Sequence edits to a minibinder against a cyclase domain-containing protein

The target, an adenylate/guanylate cyclase domain-containing protein from Gammaproteobacteria (possibly one domain of it), has the sequence: MALKDFLKDLDDSVKVVTSSDFEVEIIETDFVPSFSDANITYDNLDTKKKKCKRLESCVLYVDIRSSAKISAERQPQTLAKMYSSFVRTMISCARYYGGHVRNIVGDRVMVVFDKENCFENAIDTAVLMNSVCNNILNKRISSFEFRTGIGIDYGKMLITKSGAIRKG

The starting design, an 84-residue minibinder, has the sequence: RRLRRPFRATGVYTVEELDIADEIYRKVLDRVDPGDTPLEVEISAGLDSWTAILVAAPPDGSRVLQAFLFDRSGNLLAEHRAPL

Here is the predicted structure of the unmutated complex.
């Protein structure tokens, strides 16, 4: 594909999505949708439609408070094992109180809760994560002290997919 | 980002938000269980809500966390207590 044709195709798709007749349907939910939810769609450039969901609930983020020592003194393979151990442990903690892991970027894990008891569940999860980090993870990995960074927020979340399709 | 008050506030705040944070602090202190010693209060502003975390020490020397969720105007929405 020539660059000129690529730029025209891109411009055409942006025009469709930004037009006033491109319809976005937002469906309210009290439950964290599955990854395969039929009501959360990519942009459809042919039908000019998109479906999303909105959830008013808690989100929890957890990551490793950074350490210059771990970065400076370890091979990439060792760092990967340490981050994987942390992330897997945090995922397990998240699921204990019904949290849904929805994003993992490096060592940062994002957990979304169903609306019912979301604040209590998020707080209990954070306490568990900190306890497990201190009492299990740090005891088994003596070469490094993991410290959690945890944030909890409550609000309205739009749950959507990015990207576009063309189908008849 | 943190402010020097009897509680820790994270984020960037308007003058009105600081007034609401002070009111939240008073509400949190009013809800400390009898006999517990408040050790730390952290208050954070979100777009739709405020979160306050109180760490306290009951008389037996243990630690407890009390978490509070407030709406944007500072009205209590939820409260949860967890052992540390």

The site spans a helical surface of the target (F119, E120, I123, D124 and V127) and a neighboring strand (I152 to K156). In the starting design, binder strand residues T51, A67, L69 and A78 surround target F119, with A67 also meeting target I123 and L69 target Y154. Binder loop residues D48 and S49 hydrogen-bond to the backbone of target K156 and Y154, respectively. Binder H80 lies against target E120, I123 and D124, hydrogen-bonding to the last, and binder L84 rests on target V127.

Nothing here is measured experimentally; structures and binding effects alike are computational predictions. Each mutant is made from, and compared with, the best binder so far, called the reference.

With F68H, predicted binding drops sharply. Binder F68, on the fourth strand, only grazes target F119, yet the mutant cannot be placed reliably on the target. The phenylalanine may support the binder's fold in a way that the more polar histidine cannot. The starting design remains the reference.

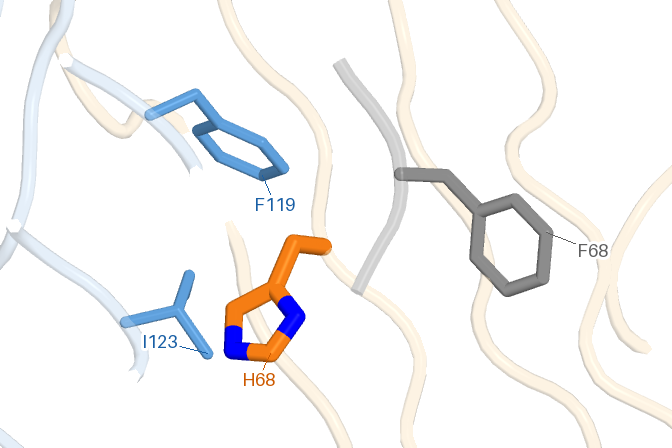
F68H overlaid on the reference pose near target F119 and I123, with the old side chain gray, the new one orange and target residues blue. Each close-up shows one of several predicted models, with close polar atoms joined by dashes; a bond that most other predictions lack is treated as absent in the text.

The predicted effect of A82D on target engagement is a large reduction. Binder A82, on the fifth strand, lightly touches target D124 and V127, and the mutant has no dependable binding arrangement. A carboxylate between an acidic residue and a hydrophobic one probably suits neither, and the edit is dropped.

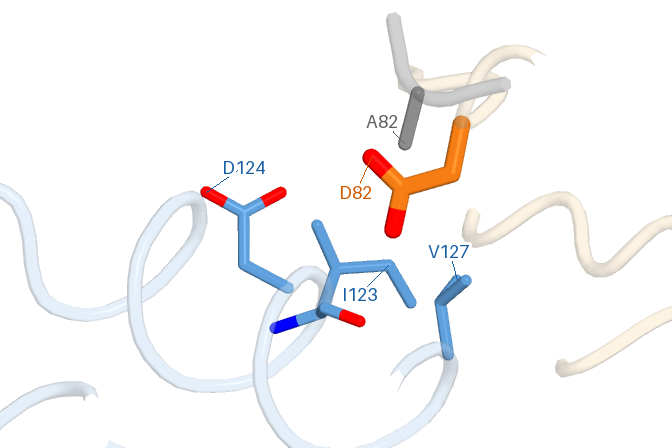
A82D beside target I123, D124 and V127.

If P6I/T51I is built into the binder, the target is expected to find it a tighter partner. Binder position 6, on the first strand, has no lasting target contact before or after. On the third strand, T51 meets only target F119, whereas I51 also reaches target I152 and D153, although binder A78 loses its contact with F119. The larger, nonpolar side chain plausibly fills this space better, but neither edit is tested alone. Both enter the reference.

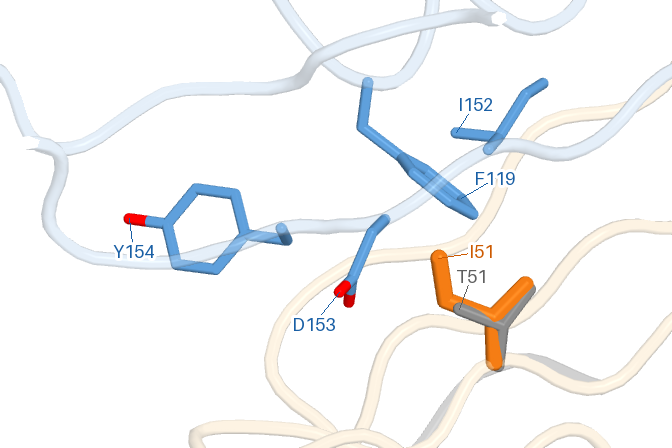
T51I among target F119, I152, D153 and Y154.

As for L65P, the binder ends up with weaker predicted binding. Binder L65, on the fourth strand, brushes target I123 and V127; proline gives up these contacts, while binder A82 settles against V127. Proline lacks a backbone amide hydrogen and may also disturb the strand. L65 is kept.

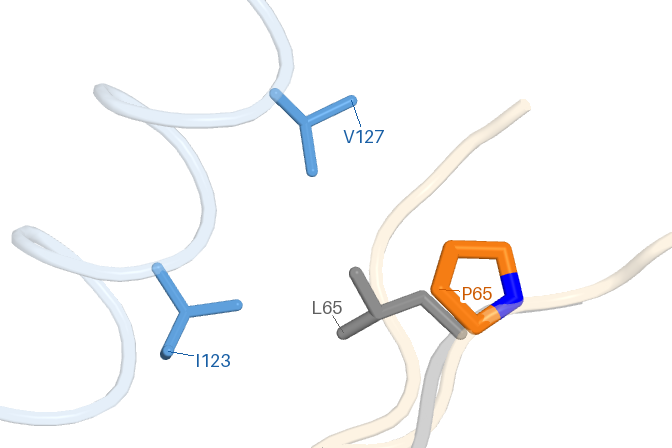
L65P near target I123 and V127.

With L47E, computed binding goes up. Binder L47, in a loop, makes no persistent target contact, whereas glutamate just reaches target loop residues R166, K167 and G168. Attraction between the new carboxylate and this basic stretch is a likely explanation. The edit is carried forward.

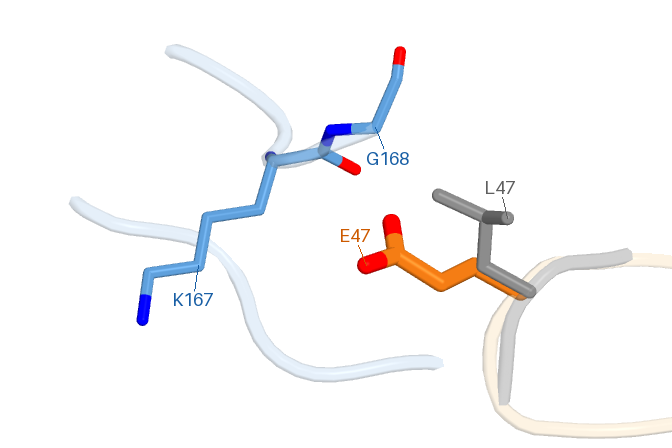
L47E near target K167 and G168.

For R8Q/A78E, modelled target engagement is reduced relative to the reference. R8Q takes a positive charge on the binder's first strand away from target R65. On the fifth strand, binder A78 is again touching target F119 in the reference; glutamate keeps that contact but brings a negative charge close to target E120. This repulsion may contribute, though the two effects are not separated. Neither edit is kept.

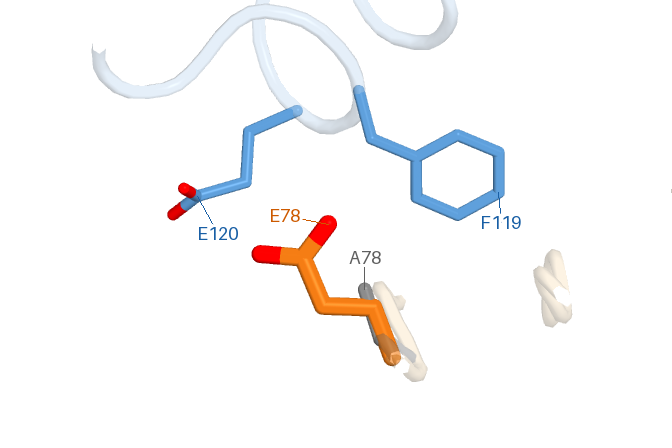
A78E beside target F119 and E120.

Introducing R5D/R8Q is predicted to give the target a looser partner. Binder position 5, on the first strand, has no stable target contact as either residue, and Q8 again removes the like-charge approach to target R65. The contacts do not explain the loss, and the reference stands.

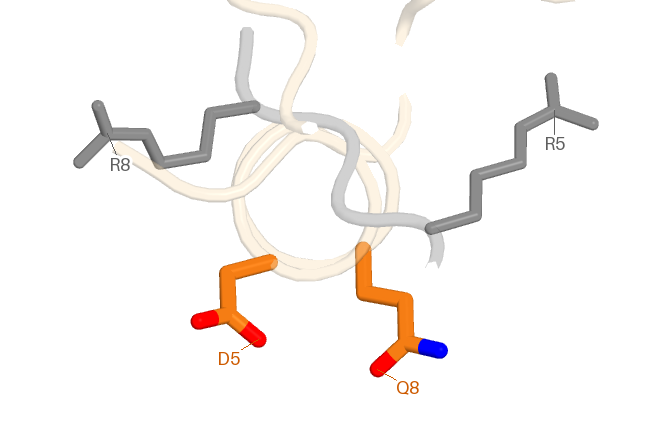
R5D/R8Q with the reference binder overlaid on the mutant pose and no target residue near enough to draw.

As for F68W/H80F, the binder is computed to bind far worse. Binder W68 skims target F119 much as F68 does. Binder F80 still lies against target E120, I123 and D124 but cannot form histidine's hydrogen bond to D124. Both a nonpolar ring against acidic residues and extra bulk at position 68 could be costly. The pair is discarded.

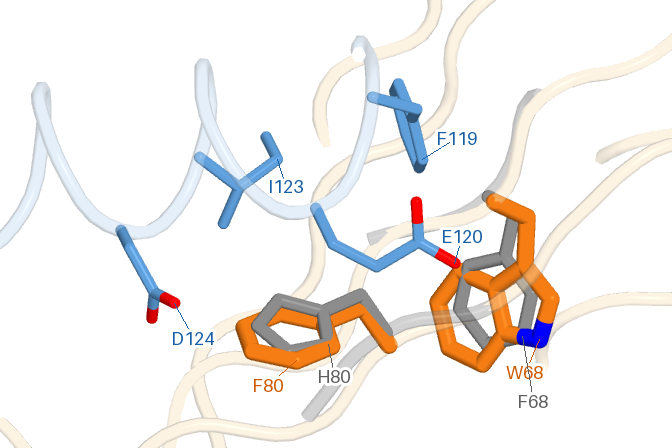
F68W/H80F with target F119, E120, I123 and D124.

With R1Q/V15P, predicted binding rises. Neither the binder's N-terminal residue nor position 15, in its first helix, holds a target contact before or after. Elsewhere, binder E47 gains a salt bridge to target K167, which may account for the improvement, although the contacts do not show how the edits bring it about. Both join the reference.

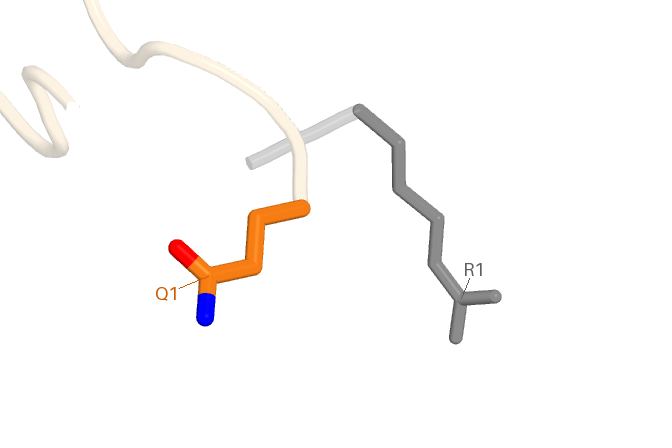
R1Q with the earlier binder overlaid on the mutant pose and no target residue near enough to draw.

The effect of R5D/R8Q on this updated reference is a reduction in predicted engagement. Neither position contacts the target consistently in either design, but binder E47 loses its packing and salt bridge with target K167. Binder D48 also loses a salt bridge that the reference makes to target R166. The edits thus seem to act indirectly on the acidic loop, and they are not adopted.

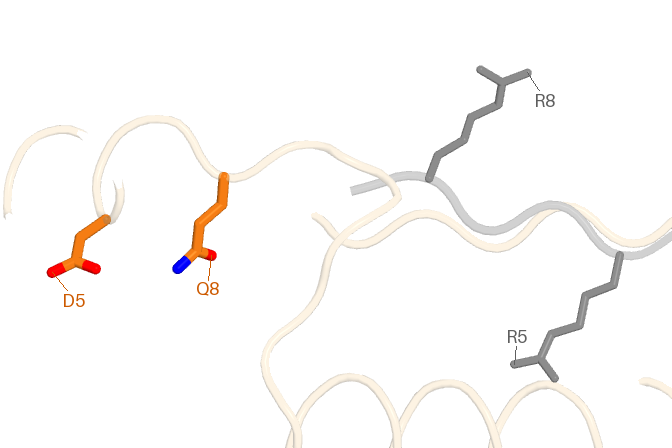
R5D/R8Q with the reference binder superposed on the mutant pose and no target residue within drawing range.

If R8Q/A57R is introduced, the target is expected to find the binder an essentially unchanged partner. Binder positions 8 and 57, the latter on the third strand, lack sustained target contacts in both designs. This hints that R5D drives the preceding loss, although A57R could be masking a cost of R8Q. The reference is retained.

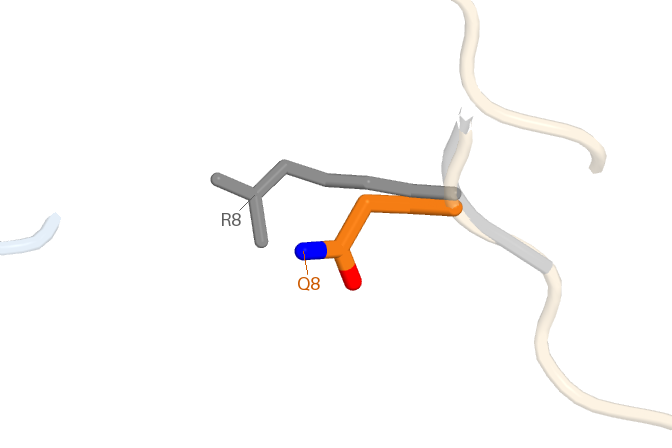
R8Q, with no target residue close enough to show.

As for I51Y/L69I, predicted binding ends up far worse. In the reference, binder I51 fits against target F119, I152 and D153, and binder L69 against target F119 and Y154. The mutant's placement is too uncertain to assign contacts. Tyrosine may be too large here, or the beta-branched isoleucine may fit poorly in place of leucine. Both edits are dropped.

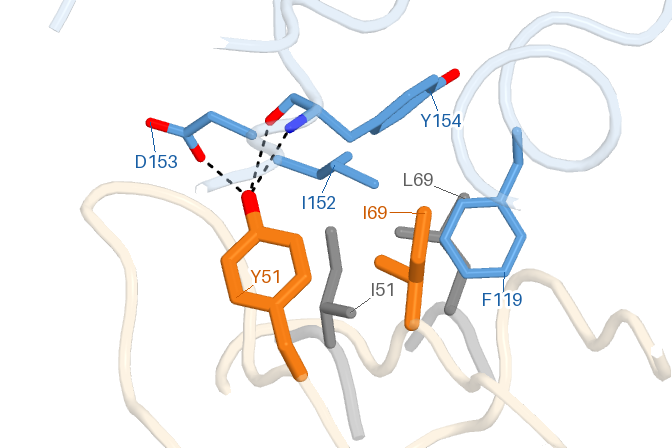
I51Y/L69I among target F119, I152, D153 and Y154.

With I51L/H80N, modelled binding falls steeply, and no convincing complex emerges. Leucine changes the shape of the side chain lying between target F119 and I152. Asparagine can form hydrogen bonds, but may be too short to replace binder H80 against target E120, I123 and D124. Either edit could be responsible, and neither is kept.

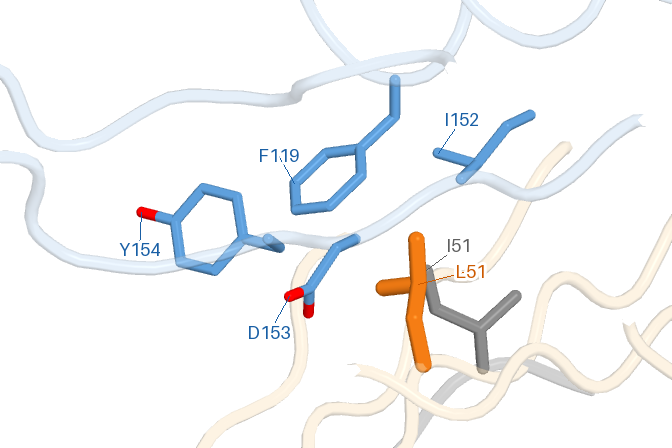
I51L among target F119, I152, D153 and Y154.

For I53F/F68L, computed target engagement is greatly reduced. Binder I53, on the third strand, has only a glancing contact with target I123, as binder F68 does with target F119, and the mutant finds no well-defined position. Such light contacts hardly explain the loss, so disturbed packing within the binder is a possible cause. The reference is unchanged.

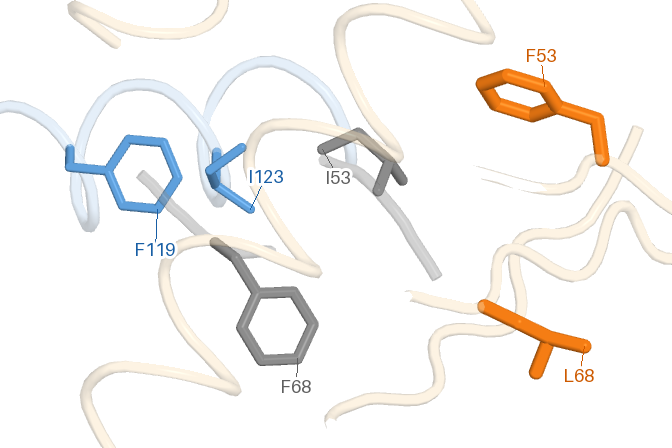
I53F/F68L overlaid on the reference pose near target F119 and I123.

Building in D48I/H80Y is predicted to make the binder a much looser partner. Binder Y80 keeps histidine's contacts, including the hydrogen bond to target D124, and adds target F119. Binder I48 touches target Y154 and G155 but lacks aspartate's hydrogen bond to the target K156 backbone and its salt bridge to target R166. The binder shifts, separating its E47 from target K167 and its A78 from target F119. The lost polar loop contacts seem the likelier cause, though the bulkier tyrosine may contribute. The pair is rejected.

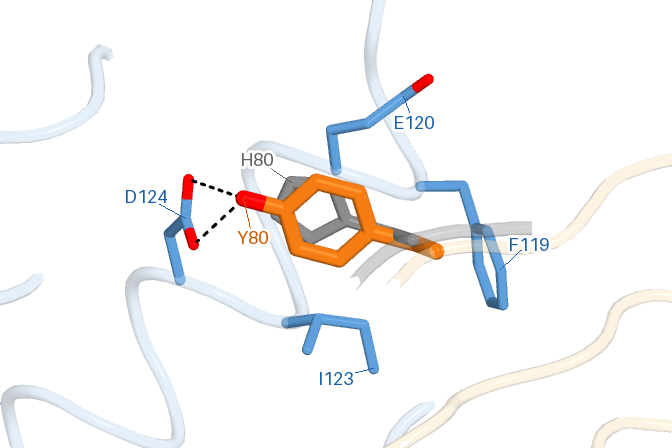
H80Y beside target F119, E120, I123 and D124.

As for L69S/L84E, the binder is expected to bind far worse. Binder L69 covers target F119 and Y154, and the C-terminal L84 covers target V127; the mutant has no trustworthy bound structure. A small polar residue and a charged one are probably poor partners for these nonpolar surfaces. Both leucines stay.

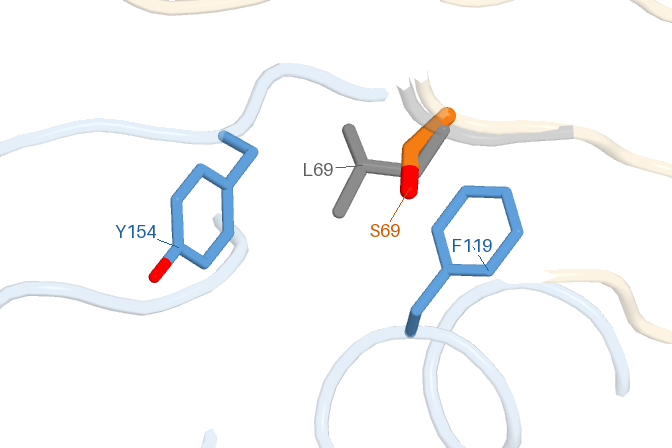
L69S overlaid on the reference pose near target F119 and Y154.

With A67H/F68P, predicted binding goes down greatly, and the binder's position becomes uncertain. Binder A67 sits against target F119 and I123, where histidine may not fit. Proline removes the neighboring F68 ring, which only brushes the target, and may distort the fourth strand. Neither edit is carried forward.

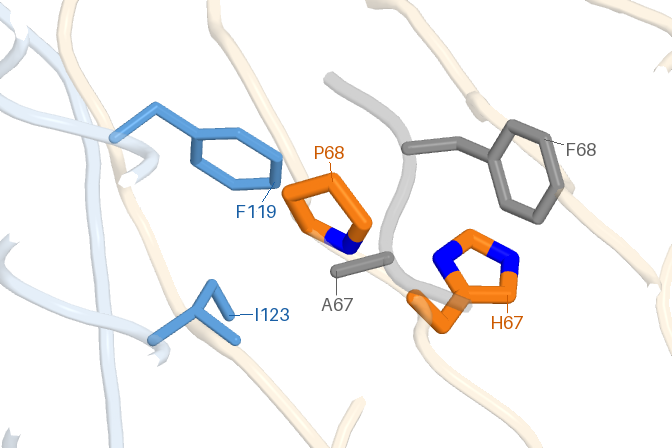
A67H/F68P overlaid on the reference pose near target F119 and I123.

The modelled effect of L65V/F68W is a large loss of target engagement. Binder L65 makes marginal contact with target I123 and V127, and binder F68 with target F119, while the mutant cannot be positioned with confidence. Both edits preserve hydrophobicity, which suggests that size and shape also matter on this strand. They are not retained.

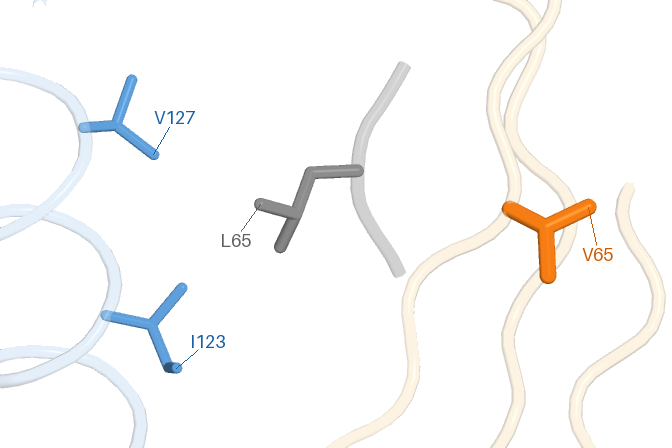
L65V overlaid on the reference pose near target I123 and V127.

The best design overall carries R1Q/P6I/V15P/L47E/T51I. It is predicted to bind far better than the starting design, and its interface is modelled with confidence.

Its sequence is: QRLRRIFRATGVYTPEELDIADEIYRKVLDRVDPGDTPLEVEISAGEDSWIAILVAAPPDGSRVLQAFLFDRSGNLLAEHRAPL

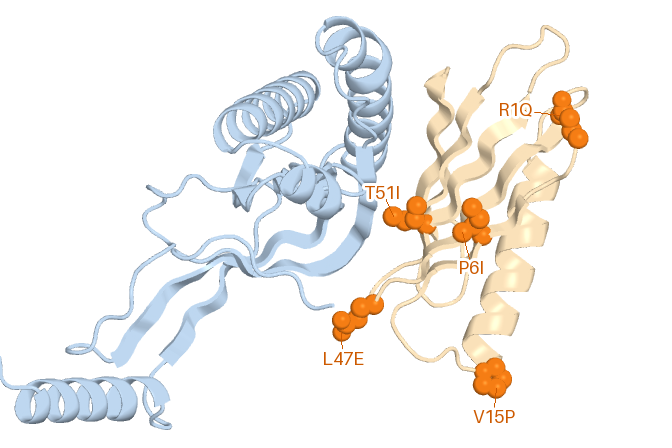
The whole final complex, with the target pale blue, the binder pale orange and side chains that differ from the start as orange spheres.

The predictions favor a closely fitted nonpolar surface around target F119, made of isoleucine at binder position 51, leucine at 69 and alanines at 67 and 78, with binder L84 covering target V127. Polar contacts flank this patch. On one side, binder H80 combines ring packing with a hydrogen bond to target D124. On the other, binder D48 and S49 hydrogen-bond to the target strand's backbone, while the acidic E47 and D48 pair with target K167 and R166.

The predictions disfavor acidic residues at binder positions 78 and 82, near target E120 and D124, as well as proline in the fourth strand and bulky or polar replacements in the nonpolar patch. They also favor keeping binder D48, H80 and F68; every mutant that replaces F68 fares far worse despite its slight target contact. Many of these preferences rest on paired edits, and the most direct support is for placing glutamate at binder position 47 and avoiding proline at 65, histidine at 68 and aspartate at 82.